Biochemist: The surface this nanobody covers is a patch of loops and strands on the FaeA-like family protein of Salmonella enterica.

The target sequence is: MTSEQADIRRPEAGNIVAFMRTRVAAEGPVVFRSREIADATGLTIYQVHFWLMSLRTAGVVEKVNAGRGRPGVWVLK

The starting nanobody, numbered sequentially rather than by an antibody scheme, is: EVQLLESGGGEVQPGGSLRLSCAASGSTANTILDSWYRQAPGKQREWVSTIYSSGRIKYAESVKGRFTISRDNAKNTLYLQMSSLRAEDTAVYYCARATLIDPNSDRVRVYWGQGTLVTVKP

The two are predicted to dock like this:
Amino acid sequence: MTSEQADIRRPEAGNIVAFMRTRVAAEGPVVFRSREIADATGLTIYQVHFWLMSLRTAGVVEKVNAGRGRPGVWVLK
Amino acid sequence: EVQLLESGGGEVQPGGSLRLSCAASGSTANTILDSWYRQAPGKQREWVSTIYSSGRIKYAESVKGRFTISRDNAKNTLYLQMSSLRAEDTAVYYCARATLIDPNSDRVRVYWGQGTLVTVKP
Repeated sequence: MTSEQADIRRPEAGNIVAFMRTRVAAEGPVVFRSREIADATGLTIYQVHFWLMSLRTAGVVEKVNAGRGRPGVWVLK
Repeated sequence: EVQLLESGGGEVQPGGSLRLSCAASGSTANTILDSWYRQAPGKQREWVSTIYSSGRIKYAESVKGRFTISRDNAKNTLYLQMSSLRAEDTAVYYCARATLIDPNSDRVRVYWGQGTLVTVKP
């Protein structure tokens, strides 16, 4: 099992990836804000940040804005 | 502010080739990705290809192996090399650029060109 597959099996991380993949399939690669992901998944902004950072480490997403402590802007890899 | 202008469209025979250009003017700062989309008469706009600021590239399945996206950063110009063209490729082609307002922002702006028509003759 790859690191990517292991992270996606977590319920919260899986919901984020499913949302992002559905949007990309419909619209092509789009840029996601953390608040948008939180709204779509029902997670808090803090949960979204935590799981997106985990998914970034796993190579599933990329954070495209700088700024420690700022809400992230993300793309699916 | 960014302005995008497509060019290179025209008429071509099936199996032919065209190269589209998208000249960008204004700031190149904080670019996230550049994309090509197309819209055929009576249909919804369809994603074609994307190149990220990192250089990573993705294609829609319908164009893989036939179209090549590239970017010349010195000229601030995006390209789409189209080959093996088919009737179903007939559309107005648009380029789009997604940017951050500044490097630390969570605000994104998307800029669109006005389009260039590609017609593949029956």

Structural biologist: All structures and binding effects here are predictions, not measurements. The binder's framework and CDR2 meet target E27 to P29, with CDR2 also reaching K77. CDR1 lies over target V31, and CDR3 contacts R33 and the loop from N65 to V73.

Biochemist: The first trial is T50->M, at a CDR2 threonine resting against target P29. Does it improve the binder?

Structural biologist: It appears not; predicted binding worsens greatly. No reliable bound arrangement emerges, so the new contacts are unknown. Perhaps there is little room for a larger side chain.

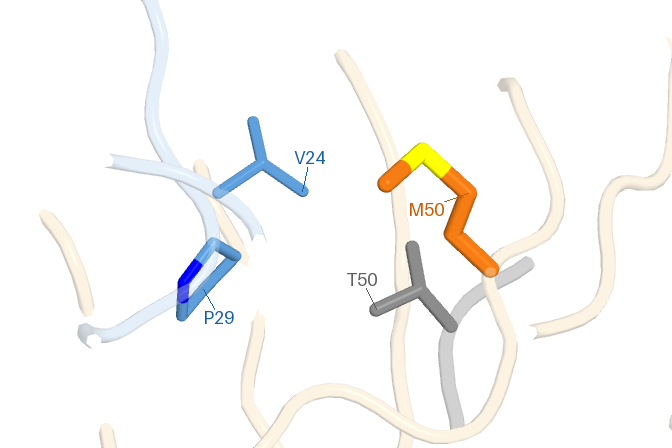
T50->M near target V24 and P29, with the old side chain gray, the new one orange and target residues blue. In every panel, a dashed line is a polar contact in that particular model; the description keeps to bonds found in a majority of the models.

Biochemist: In CDR3, D106 makes a salt bridge and a backbone hydrogen bond to target R33, and touches P71. With D106->N, is binding tightened or loosened?

Structural biologist: Greatly loosened, by the look of the prediction. The binder again has no dependable placement. Asparagine is similar in size but neutral, which suggests the charge matters.

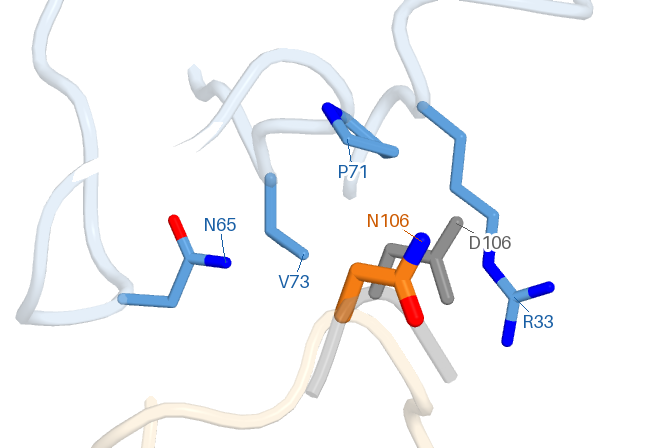
D106->N with target R33, N65, P71 and V73.

Biochemist: N30 in CDR1 has no lasting target contact. How does N30->G alter the interaction?

Structural biologist: The predicted interaction is enhanced, and this becomes the baseline. Glycine makes no lasting contact either, and binder R56 loses its salt bridge to target E62. The contacts don't explain the gain; glycine might ease the loop's conformation.

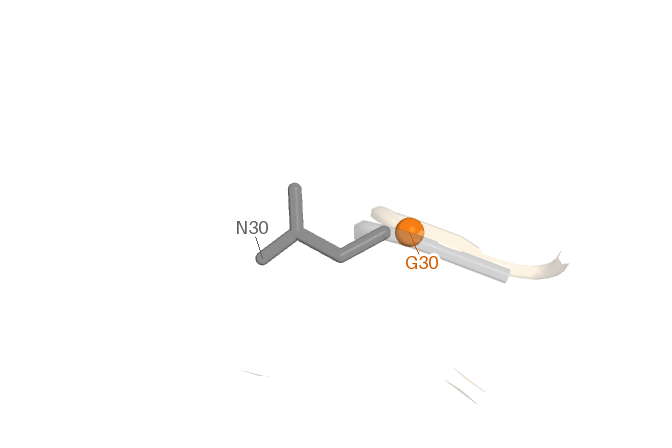
N30->G, with no target residue close enough to draw.

Biochemist: V110 in CDR3 also lacks a stable contact. Would V110->R tighten or loosen the grip?

Structural biologist: Tighten it greatly, in the model, so it joins N30->G in the baseline. Arginine only grazes target V30, but binder L33 gains contact with target P29, and the R56 bridge to target E62 returns. The benefit may be partly indirect.

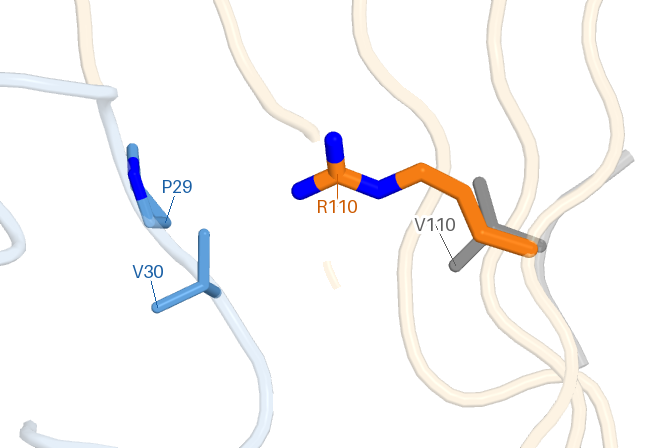
V110->R with target P29 and V30.

Biochemist: N104 in CDR3 now just brushes target A66 and G67. Is the binder improved by N104->W?

Structural biologist: It appears not; predicted binding hardly changes, so the baseline stays. Tryptophan lies against both residues, but binder D106 loses its salt bridge to target R33, possibly cancelling any gain.

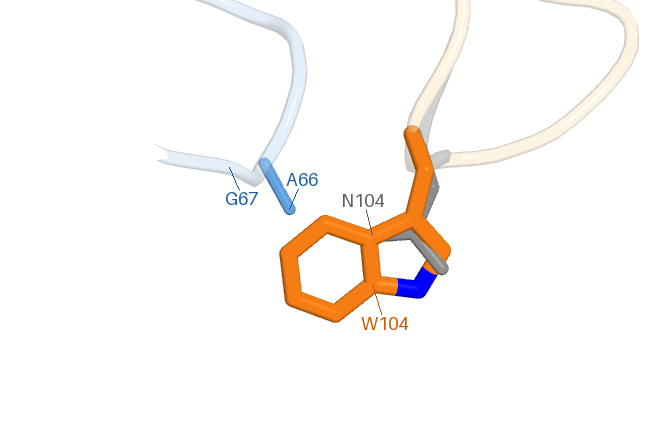
N104->W with target A66 and G67.

Biochemist: K58 in CDR2 hydrogen-bonds to the backbone of target K77. With K58->G, is binding tightened or loosened?

Structural biologist: Seemingly neither, as modelled. That bond goes, as does binder L33's contact with target P29. Binder R56 trades its bridge to target E62 for a hydrogen bond to the L76 backbone, which may compensate.

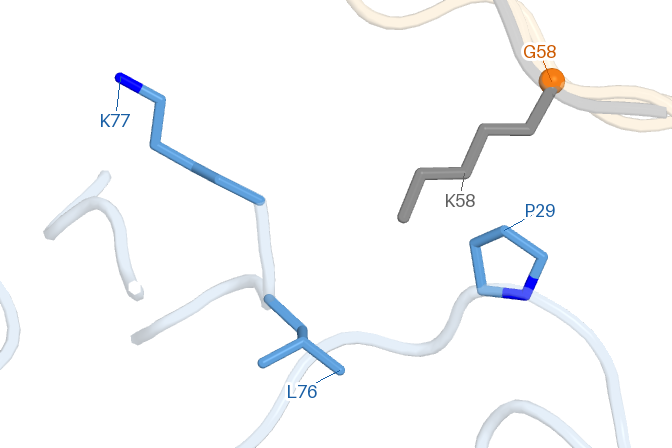
K58->G with target P29, L76 and K77.

Biochemist: P103 in CDR3 shares a backbone-to-backbone hydrogen bond with target A66. What does P103->Q do to the interaction?

Structural biologist: It leaves the predicted interaction essentially unaltered. Glutamine keeps the bond, which presumably doesn't need proline's ring.

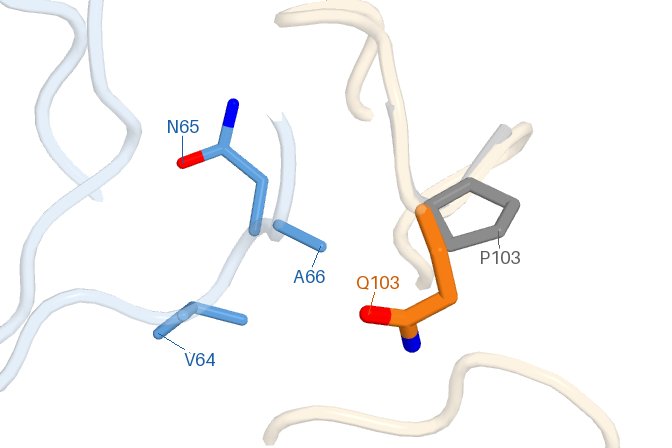
P103->Q with target V64, N65 and A66.

Biochemist: L100 in CDR3 leans on target N65. Would L100->D tighten or loosen the grip?

Structural biologist: Loosen it sharply, the prediction says. Aspartate forms a salt bridge with target R33 and a backbone hydrogen bond to R70, and the binder shifts. Its S105 and D106 gain polar links to target R33 and R35, respectively, but its L33 and Y52 leave target P29, and P103 loses its bond to target A66. The new pairings apparently cannot repay that displacement.

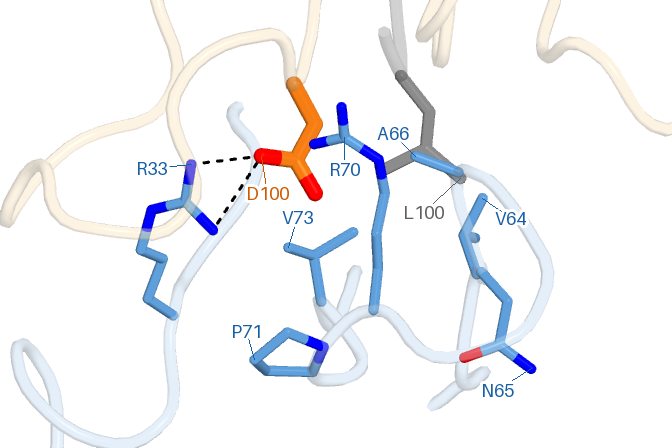
L100->D with target residues including R33, N65 and R70.

Biochemist: Back at binder P103, with its backbone bond to target A66, is P103->S an improvement?

Structural biologist: It appears not; computed binding is about the same. Serine preserves the bond, and binder D106 loses contact with target P71 at no evident cost.

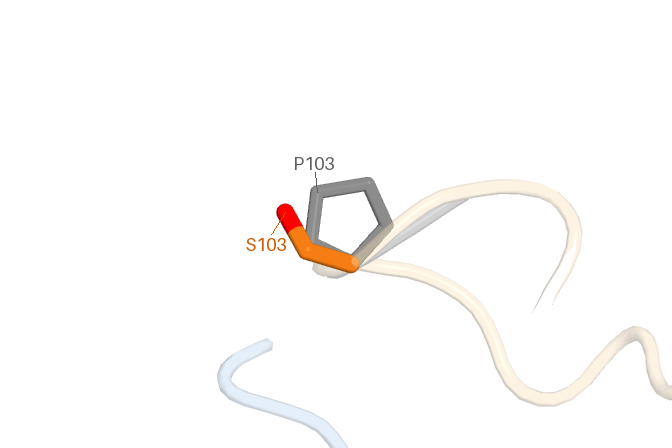
P103->S, with no target residue near enough to show.

Biochemist: A98 in CDR3 only skims target V31. With A98->F, is binding tightened or loosened?

Structural biologist: Tightened, by the look of the model, and the mutation enters the baseline. The ring covers target V30 and V31, although binder L33 loses contact with V31. Burying those two valines probably supplies the gain.

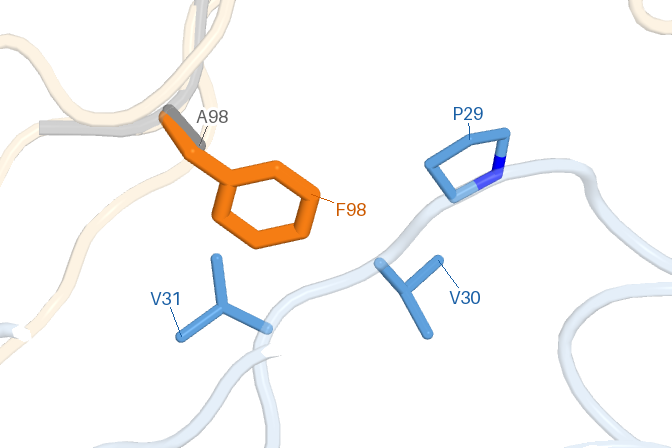
A98->F with target P29, V30 and V31.

Biochemist: Binder P103 still bonds to target A66 in this baseline. How does P103->I alter the interaction?

Structural biologist: It is predicted to stay much the same. Isoleucine keeps the bond and also nestles against A66. All three replacements fit the idea that the backbone does the work here.

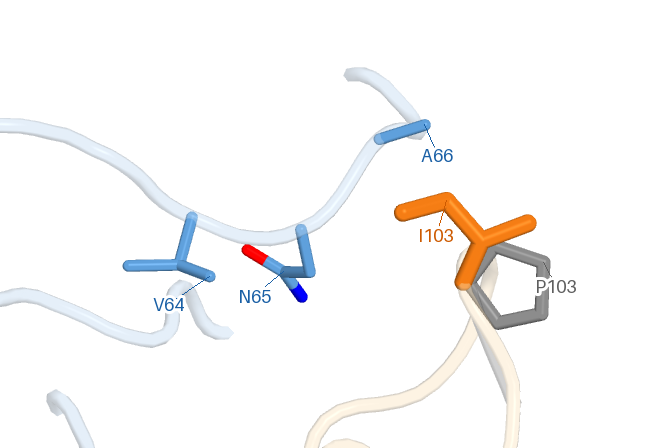
P103->I with target V64, N65 and A66.

Biochemist: Binder D106 now rests against target R33 and P71. Would D106->L tighten or loosen the grip?

Structural biologist: Loosen it greatly, as computed. Leucine touches target N65, P71 and G72 but leaves R33, and the hydrogen bonds from binder P103 and S105 to target A66 and N65 disappear. Both neutral replacements fare badly, so a negative charge near R33 may position this loop even without a persistent salt bridge.

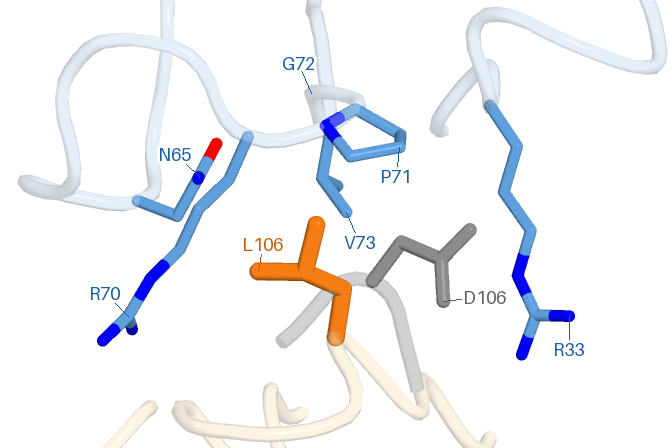
D106->L with target residues including R33, N65, P71 and G72.

Biochemist: Binder R110 sits in light contact with target E27 and V30. Is the binder improved by R110->I?

Structural biologist: It appears not; predicted binding is far worse. Isoleucine holds no stable contact, and binder K58 loses its bond to target K77. Arginine beats both valine and isoleucine, perhaps through its reach and attraction to acidic E27.

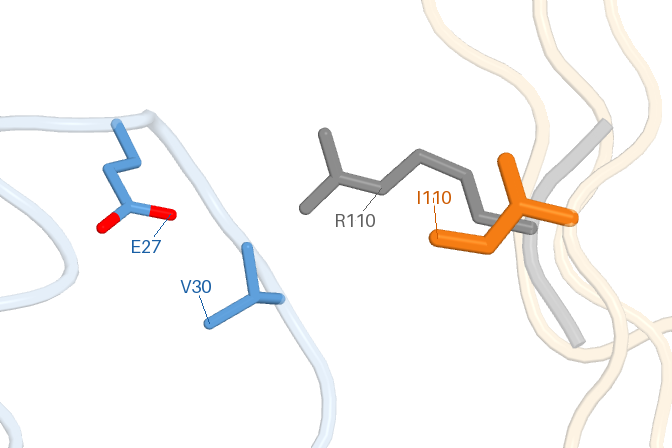
R110->I with target E27 and V30.

Biochemist: Binder F98 covers target V30 and V31. With F98->H, is binding tightened or loosened?

Structural biologist: Loosened, going by the prediction. Histidine retains only V31; a smaller, more polar ring probably suits the valines less well.

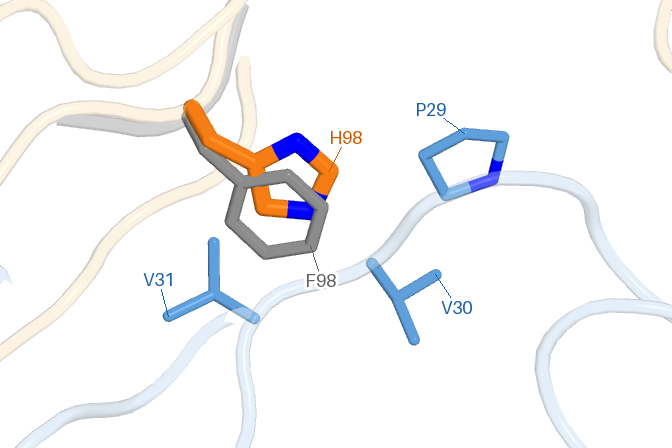
F98->H with target P29, V30 and V31.

Biochemist: Binder T50 still sits against target P29. How does T50->F change the interaction?

Structural biologist: The modelled interaction is greatly diminished. Phenylalanine contacts target G28 and P29, but binder Y37 loses its hydrogen bond to the target E27 backbone. As with methionine, bulk may crowd the site.

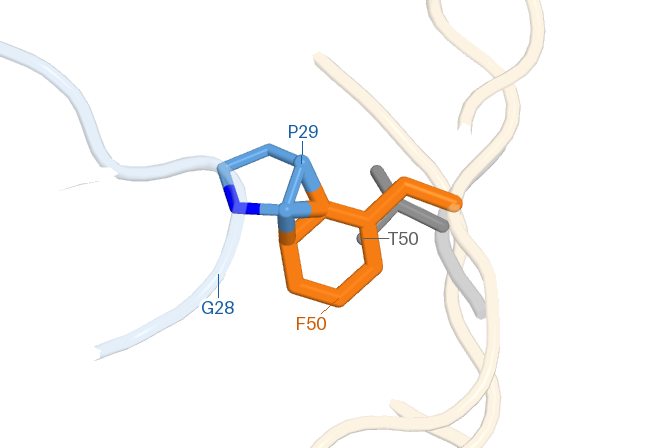
T50->F with target G28 and P29.

Biochemist: I32 in CDR1 touches target V31 and V64. Would I32->P tighten or loosen the grip?

Structural biologist: Likely neither, according to the model, so isoleucine stays. Proline keeps both contacts, which may be enough here. Binder L33 gains contacts with target V30, V31 and V75 without apparent benefit.

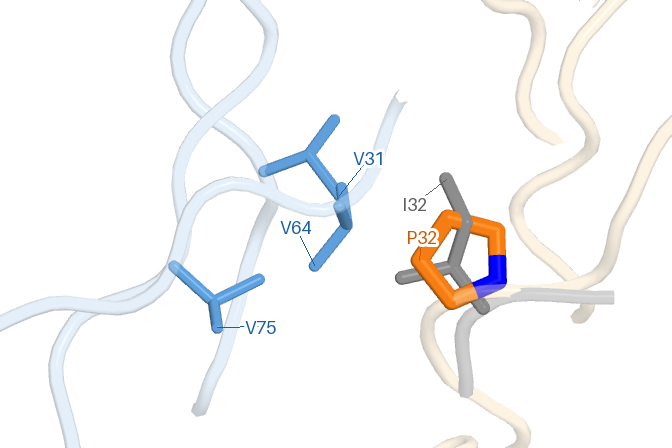
I32->P with target V31, V64 and V75.

Biochemist: Returning to binder F98, on target V30 and V31, does F98->E improve the binder?

Structural biologist: It appears not; predicted binding worsens. Glutamate, like histidine, keeps V31 and loses V30, and its charge is probably a poor match for these nonpolar side chains.

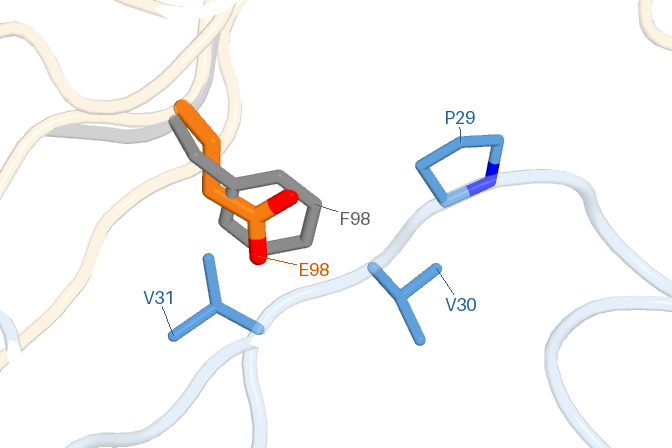
F98->E with target P29, V30 and V31.

Biochemist: Which design comes out best overall?

Structural biologist: The one carrying N30->G/A98->F/V110->R. It is predicted to bind far better than the start, with a confidently modelled interface.

Its sequence is: EVQLLESGGGEVQPGGSLRLSCAASGSTAGTILDSWYRQAPGKQREWVSTIYSSGRIKYAESVKGRFTISRDNAKNTLYLQMSSLRAEDTAVYYCARFTLIDPNSDRVRRYWGQGTLVTVKP

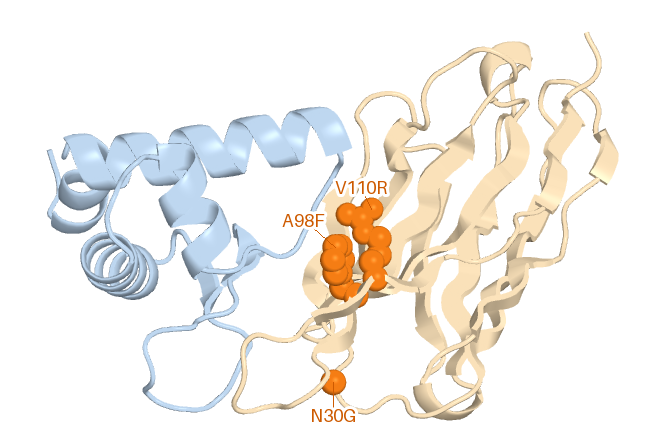
The whole final complex, with the target pale blue, the binder pale orange and side chains that differ from the start as orange spheres.

Biochemist: So what does this target want from a binder?

Structural biologist: The predictions favor nonpolar cover over target P29, V30 and V31. Binder W47, Y52 and a small T50 surround the proline, I32 meets V31, and phenylalanine at 98 spans both valines. Binder Y37 and K58 add hydrogen bonds to the target backbone, though K58 seems dispensable.

Elsewhere in CDR3, they favor leucine at 100 against target N65, aspartate at 106 near target R33, arginine at 110 near target E27, and backbone bonds from 103 and 105 to target A66 and N65. Position 103 tolerates varied side chains. Glycine at binder 30 helps, for reasons the contacts leave open.

They disfavor bulk at binder 50, aspartate at 100, neutral replacements at 106, polar residues at 98 and branched hydrophobic ones at 110. Extra contacts alone don't ensure better predicted binding, particularly when they displace existing ones.